Side-chain recognition between a minibinder and a WXG100 protein

The target was a WXG100 family type VII secretion target from Actinomycetes, possibly a single domain of the protein: MAELVPNPLYVALRETLRTAEPMLTEVTNDFERQYRAFHSGRVWTGPVAQRFEEQLTLHHTRVRACADAVLSDLRRALANTPSEVTTEQARDIRARYGLS

The starting design was a 93-residue minibinder: SLIDESIRVLERLKNHPAATDRDKRLISEGIRAAKKRRDRKSPPLISEFFAPLFDELLEIVQLVIESADAGTEEQRRRFDEMIESIFSFLNAQ

This is the structural model for those sequences.
Amino acid sequence: MAELVPNPLYVALRETLRTAEPMLTEVTNDFERQYRAFHSGRVWTGPVAQRFEEQLTLHHTRVRACADAVLSDLRRALANTPSEVTTEQARDIRARYGLS
Amino acid sequence: SLIDESIRVLERLKNHPAATDRDKRLISEGIRAAKKRRDRKSPPLISEFFAPLFDELLEIVQLVIESADAGTEEQRRRFDEMIESIFSFLNAQ
């Protein structure tokens, strides 16, 4: 009779998502504040300052997209990962993914 | 590996001519954290979820360093604090 145990990959993904949500929110909020300070009528000094603003705008968009993708991909992976597996499957999963 | 490539990029940025002493300290903390994470047996699948974000964050670090004289000292300090928060996130368990 095969026993079911918690899937170590599922546990790792769930803990990763739990930890990532507040920190990704903090990082994106900090970057959003800096972006808004630079964009909302700040005095620009020469071509280097203008290039910095242009690049900052691009990075603002990319950071938000990347953070959203991390959370979306983690949630999708978690939803597609069985929460329980056999003891033999769990051993193979730990070895395959380097989990304890 | 992606984490080895990231360490190589960070070491290049640490030695960038425009890097301030504060930049070098923050980058050194990031390198130490990345090496510690590399030495942990983290699963490659989970690391791949974060790879695009990490690459983008390294581009921001490079932008800040290359633009050292573009903003005020306060604005540069705020971006250094943001980068420090990012490295703190990457080290979280």

The site was a long, mostly helical surface, which the binder met chiefly through its third and fourth helices. One end offered the target's Leu13, Ala20, Met23, Val70 and Leu74, the middle His59, Arg62 and Cys66, and the other end the aromatic Phe31, Phe38 and Phe52.

All structures and binding outcomes here came from computation, not experiment. Each mutant was built on the best design so far, the incumbent, and compared with it. Swaps always refer to the binder, and the residues they touch belong to the target.

The first mutant combined L57N, F79E and S85A. Leu57 had grazed the target's Val63, Phe79 had rested against Phe52, and Ser85 had brushed Asp30. Predicted affinity fell sharply, and no reliable binding arrangement emerged. Putting polar groups beside nonpolar surface at 57 and 79 may have cost water contacts without offering replacements.

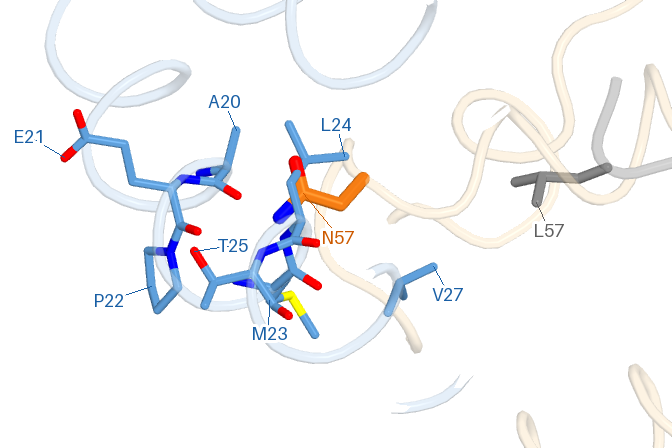
L57N laid onto the starting pose, with target residues including Met23, Leu24 and Val27 in blue, the old side chain in gray and the new in orange. The close-ups each come from a single predicted structure, whose polar contacts are dashed; the description keeps to bonds found in a majority of the models.

The next mutant carried E56I, R78E and M82G. Glu56 had hydrogen-bonded to the target's His59 while lying against Arg62 and Val63; Arg78 had skimmed Gln34, and Met82 had covered Phe31. It ranked worse. Glu78 made a backbone hydrogen bond with Gln34, but Ile56, against Arg62 and Cys66, could not bond to His59, and Gly82 left Phe31. Either loss was a plausible cause, as was glycine's tendency to loosen helices.

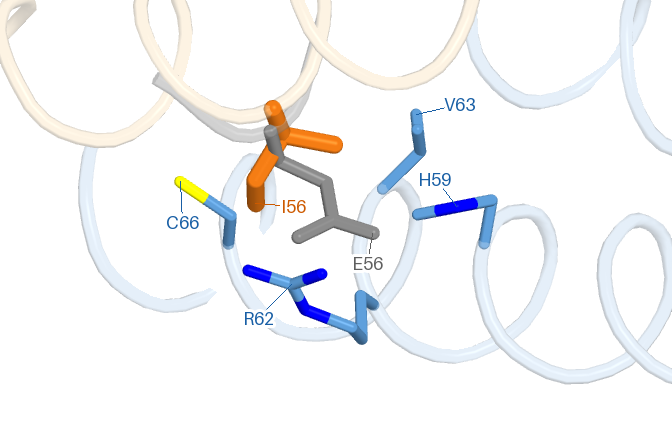
E56I beside the target's His59, Arg62, Val63 and Cys66.

P43M, E59L and F89L altered residues that had touched the target's Leu99, His59, and Met23 and Leu24, respectively. The set was predicted to be tolerated, without displacing the incumbent. Met43 made only glancing contacts, Leu59 stayed on His59, and Leu89 kept both partners and added Val27. An aromatic ring therefore seemed dispensable at 89.

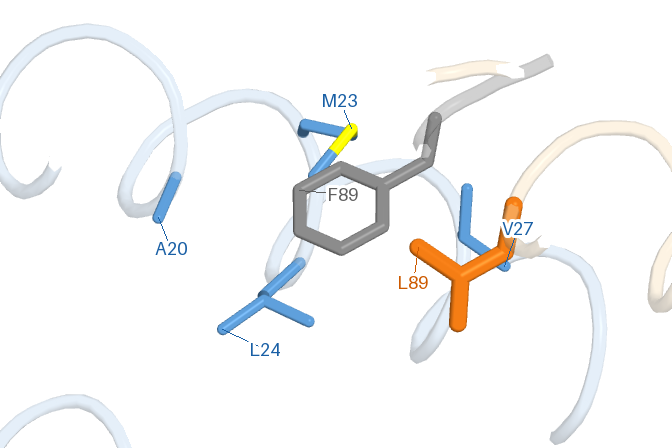
F89L with the target's Met23, Leu24 and Val27.

Another mutant joined E56Q, L63Y and Q75W. Glu56 had bonded to the target's His59, Leu63 had nestled among Phe52, Gln55 and Leu56, and Gln75 had met Phe38. It came out far behind in the prediction and could not be placed with confidence. The lost charge, a buried hydroxyl or the bulky indole could each have been responsible.

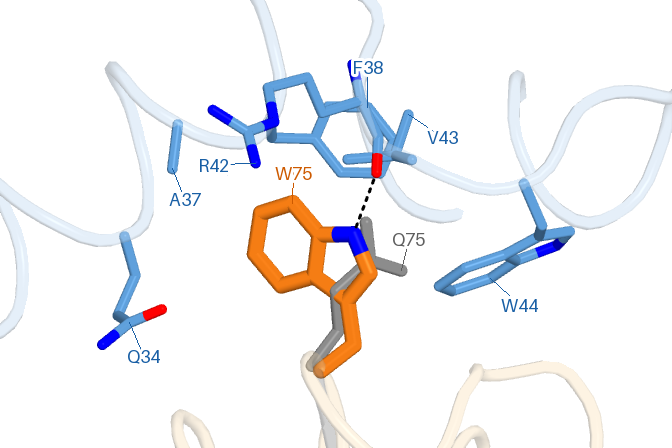
Q75W near the target's Phe38, Val43 and Trp44.

F49W, R78N and F79L came next. Phe49 had sat among the target's Leu13, Asp73, Leu74 and Ala77, Arg78 at the edge of Gln34, and Phe79 on Phe52. Predicted affinity hardly moved, and the incumbent stayed. Trp49 and Leu79 kept their predecessors' partners, while Asn78 made a backbone hydrogen bond with Gln34. The pocket around 49 apparently had room for a larger ring.

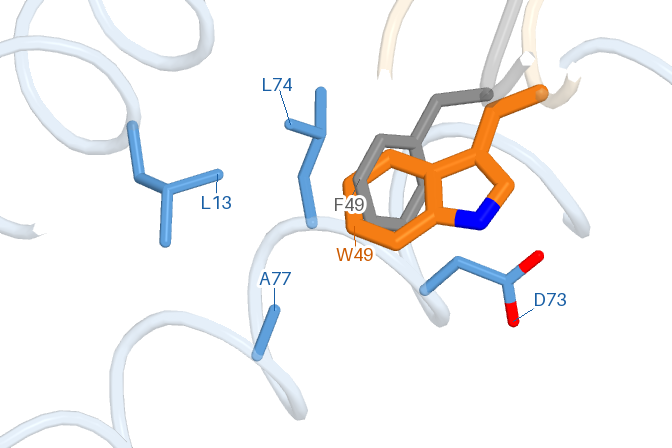
F49W among the target's Leu13, Asp73, Leu74 and Ala77.

A70S and F79Y each added a hydroxyl, to a loop alanine touching the target's Val48 and to the ring on Phe52. This mutant was expected to be a weaker binder. Ser70 had no lasting contact, although Tyr79 reached Phe38 as well as Phe52. Losing the Val48 contact, or shielding a hydroxyl from water, may have outweighed that gain.

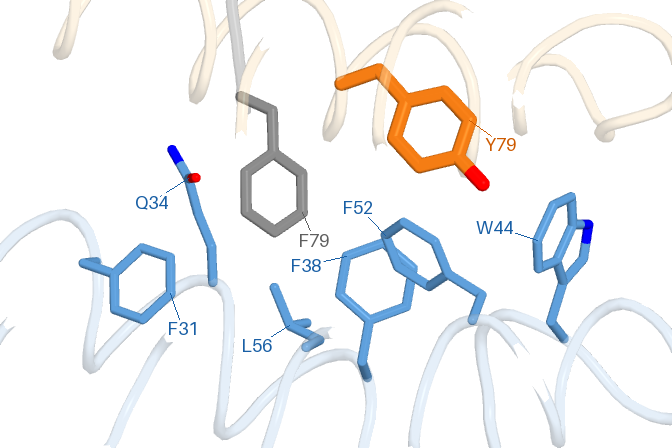
F79Y near the target's Phe38, Trp44 and Phe52.

L63F, M82F and S85M enlarged the side chains facing the target's Phe52, Gln55 and Leu56, its Phe31, and its Asp30, respectively. Predicted affinity rose, and the mutant became the incumbent. Phe63 added His59 to its partners, Phe82 spanned Phe31, Gln34 and Leu56, and Met85 lay more fully against Asp30. Together they probably filled space that the smaller residues had left open.

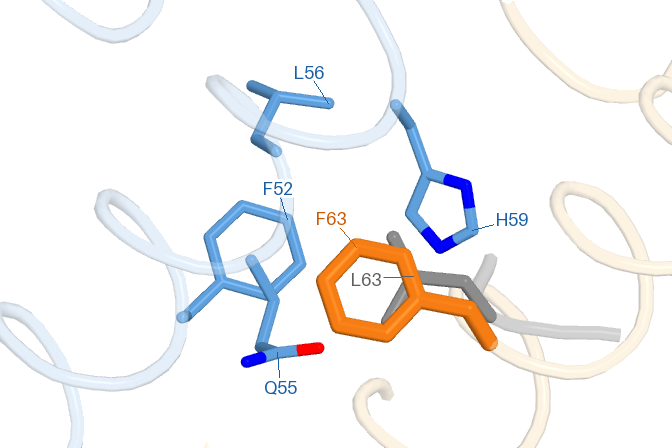
L63F against the target's Phe52, Gln55, Leu56 and His59.

F49L and E56M replaced the ring beside the target's Leu13 and Leu74 and the acid bonded to His59. The pair was predicted to be severely damaging, leaving no dependable model of the complex. Leucine may have underfilled a pocket that accepted tryptophan. Glu56 had also now been replaced in three losing mutants, which suggested a role for its carboxylate, though it was never swapped alone.

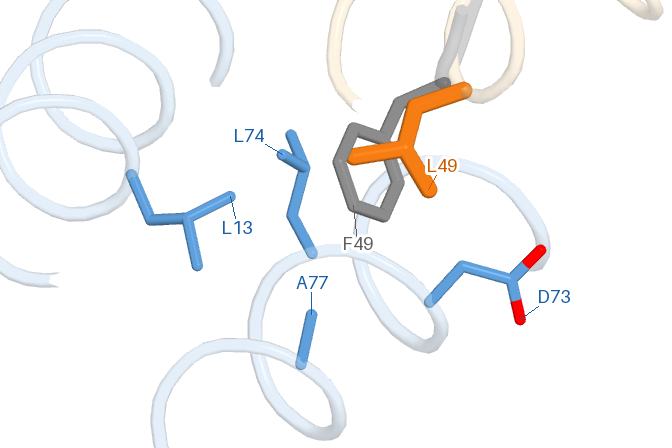
F49L with the target's Leu13, Asp73, Leu74 and Ala77.

Q75N, R78E and E81D lay along the fourth helix. In the incumbent, Gln75 touched the target's Phe38 and Trp44, Arg78 touched Ala37, and Glu81 just reached Gln34. The mutant ranked about level and was not kept. Asn75 only brushed Val43 and Trp44, Glu78 leaned on Phe38, and Asp81 remained marginal. Tolerance of a charge reversal suggested an undemanding rim.

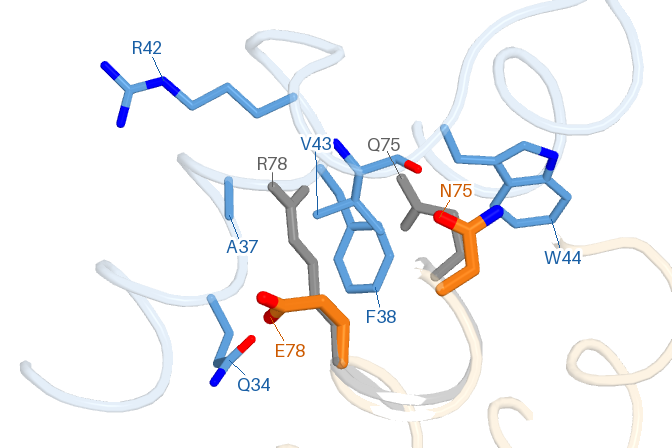
R78E and Q75N near the target's Ala37, Phe38, Val43 and Trp44.

E59R, I60V and F79H followed. In the incumbent, Glu59 formed a salt bridge with the target's Arg62, Ile60 met Phe31 and His59, and Phe79 lay among Phe38, Trp44 and Phe52. The mutant came out ahead in the prediction and took over as incumbent. Arg59 lost the bridge and merely grazed His59, Val60 kept both partners, and His79 retained only Phe38. These contacts did not explain the gain, though smaller side chains may have let the helices settle: the binder's Leu57 now met Phe31 and Val63, and its Phe82 reached Phe38.

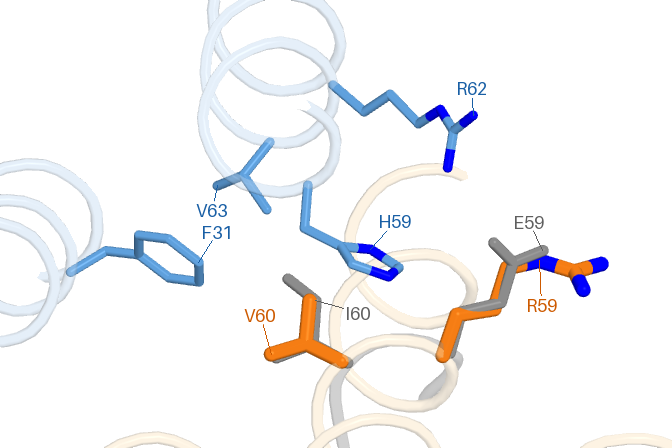
I60V and E59R by the target's Phe31, His59, Arg62 and Val63.

The following mutant carried L45F, F82E and F89W. Leu45 had touched the target's Ala12 and Leu13; Phe82 had touched Phe31, Gln34, Phe38 and Leu56; and Phe89 had touched Met23 and Val27. It ranked worse. Phe45 extended to Leu9, Tyr97 and Leu99, and Trp89 bonded to the Met23 backbone. Glu82 hydrogen-bonded to His60 but kept only Leu56 of its old partners, so the new bonds probably failed to repay the lost aromatic packing.

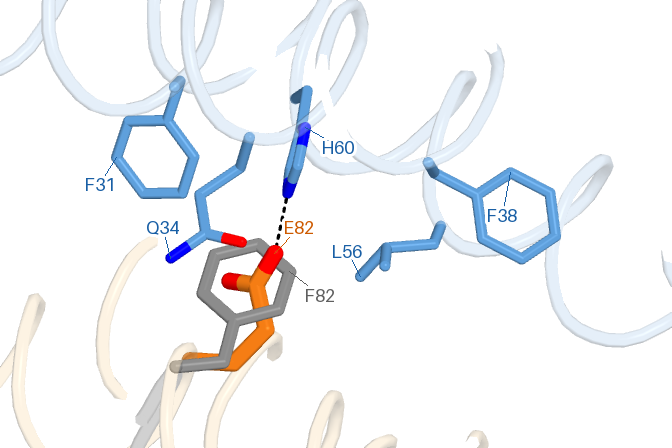
F82E among the target's Phe31, Gln34, Phe38, Leu56 and His60.

V61I and V64L lengthened two valines, neither in lasting contact with the target. The pair was predicted to be advantageous and gave a new incumbent. Leu64 reached the target's Phe52, as did the binder's His79, while its Arg78 bonded to the Ala37 backbone. Fuller enclosure of Phe52 was the likely reason, although Ile61, still out of contact, could have helped from within the binder.

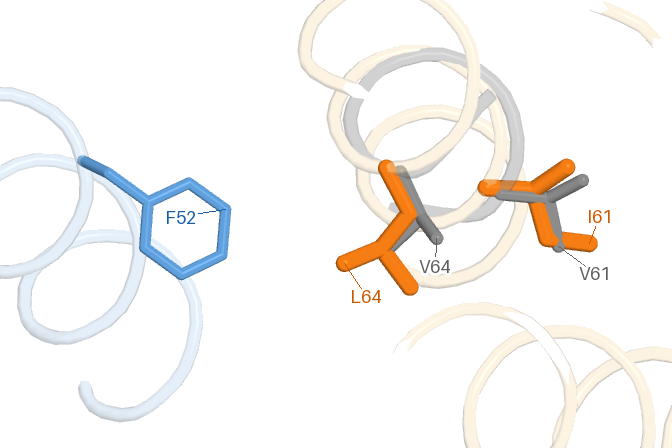
V64L and V61I shown with the target's Phe52.

L45Y and Q93V changed the leucine on the target's Ala12 and Leu13 and the terminal glutamine that skimmed Met23. Predicted affinity fell. The binder shifted, with Tyr45 against Leu9 and Tyr97 and Val93 just reaching Ala20. Its Ile46 traded Thr19 and Met23 for Ala12 and Leu13, and its Phe49 lost Leu13. The larger ring at 45 may have pulled this end out of register.

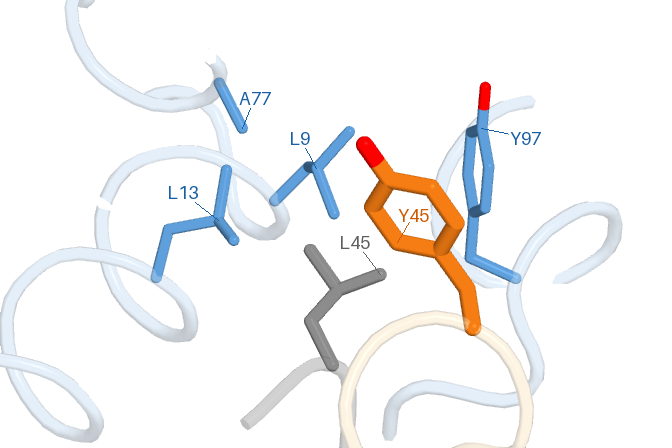
L45Y near the target's Leu9, Leu13 and Tyr97, with the old binder laid onto the new pose.

L53Y, F82Y and F89M altered the residues on the target's Cys66, on its Phe31 and Phe38 patch, and on Met23 and Val27. The mutant was expected to be a much weaker binder. Tyr53 spread to Leu24, Val63 and Ala67, Tyr82 bonded to the Gln34 backbone but lost Phe31, and Met89 kept only Val27. The binder's Ile46 also left Thr16 and Thr19, hinting that Tyr53 wedged the helices apart despite its wider contacts.

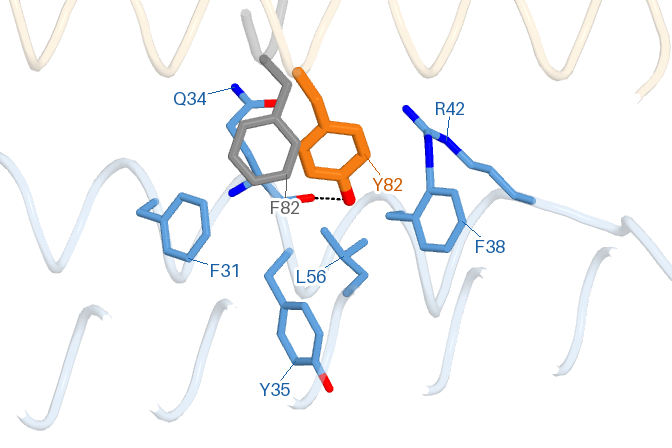
F82Y with the target's Phe31, Gln34, Phe38 and Leu56.

L53A and V60I trimmed the leucine on the target's Cys66 and restored isoleucine against Phe31 and His59. The mutant ranked far worse, and its placement was uncertain. Since isoleucine at 60 had been accommodated earlier, a cavity at 53 was the likelier cause, though crowding at 60 remained possible.

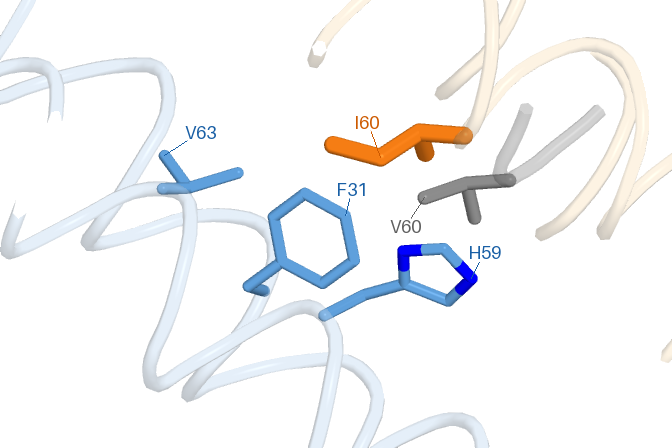
V60I beside the target's Phe31, His59 and Val63.

F49R and M85S replaced the ring among the target's Leu13, Asp73, Leu74 and Ala77 and the methionine across Asp30, Phe31 and Gln34. The mutant came out behind in the prediction. The binder moved, with Arg49 forming a salt bridge to Asp73 and Ser85 a hydrogen bond to Asp30. Both lost their other partners, and polar pairing apparently could not replace that buried surface.

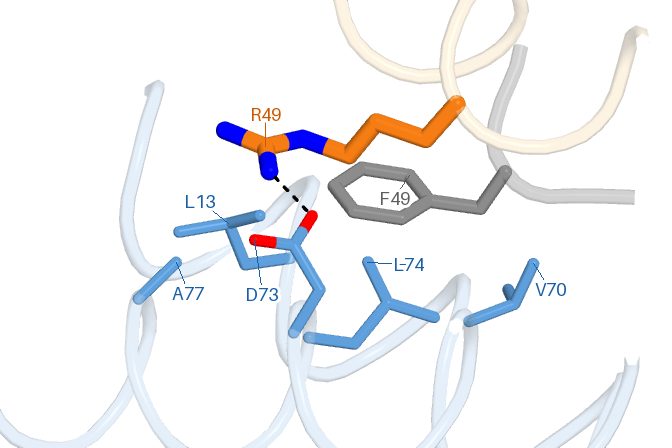
F49R near the target's Leu13, Asp73, Leu74 and Ala77.

The best design overall was thus the V61I and V64L mutant, which also carried L63F, M82F, S85M, E59R, I60V and F79H. It ranked far better than the start, with a confidently predicted interface.

Its sequence was: SLIDESIRVLERLKNHPAATDRDKRLISEGIRAAKKRRDRKSPPLISEFFAPLFDELLRVIQFLIESADAGTEEQRRRHDEFIEMIFSFLNAQ

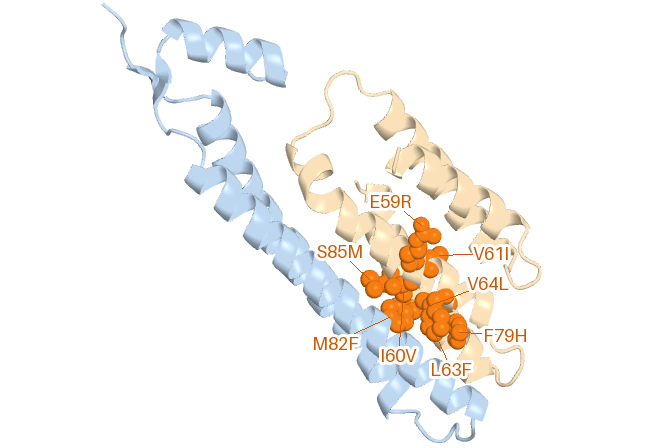
The final complex, with the target in pale blue, the binder in pale orange and side chains differing from the start as orange spheres.

The predictions favored a long, closely fitted nonpolar face, although grouped swaps left individual contributions uncertain. At one end, the target's Leu13 and Leu74 pocket suited phenylalanine or tryptophan at binder position 49, supported by Leu45, Ile46 and Phe50, while Met23 and Val27 suited a hydrophobic residue such as phenylalanine at 89. In the middle, the preferred binder residues were Leu53 on Cys66, Glu56 bonded to His59, and Leu57 and Val60 on Phe31. At the other end, the target's aromatic cluster favored Phe63, Leu64, Phe82 and Met85, and accepted histidine at 79. Positions 59, 78 and 81 appeared permissive.

The predictions disfavored mutants that removed Glu56, made Leu53 much larger or smaller, put a ring at 45, or placed glutamate or tyrosine at 79 or 82. Above all, they argued against giving up well-fitted nonpolar contact for a new hydrogen bond or salt bridge.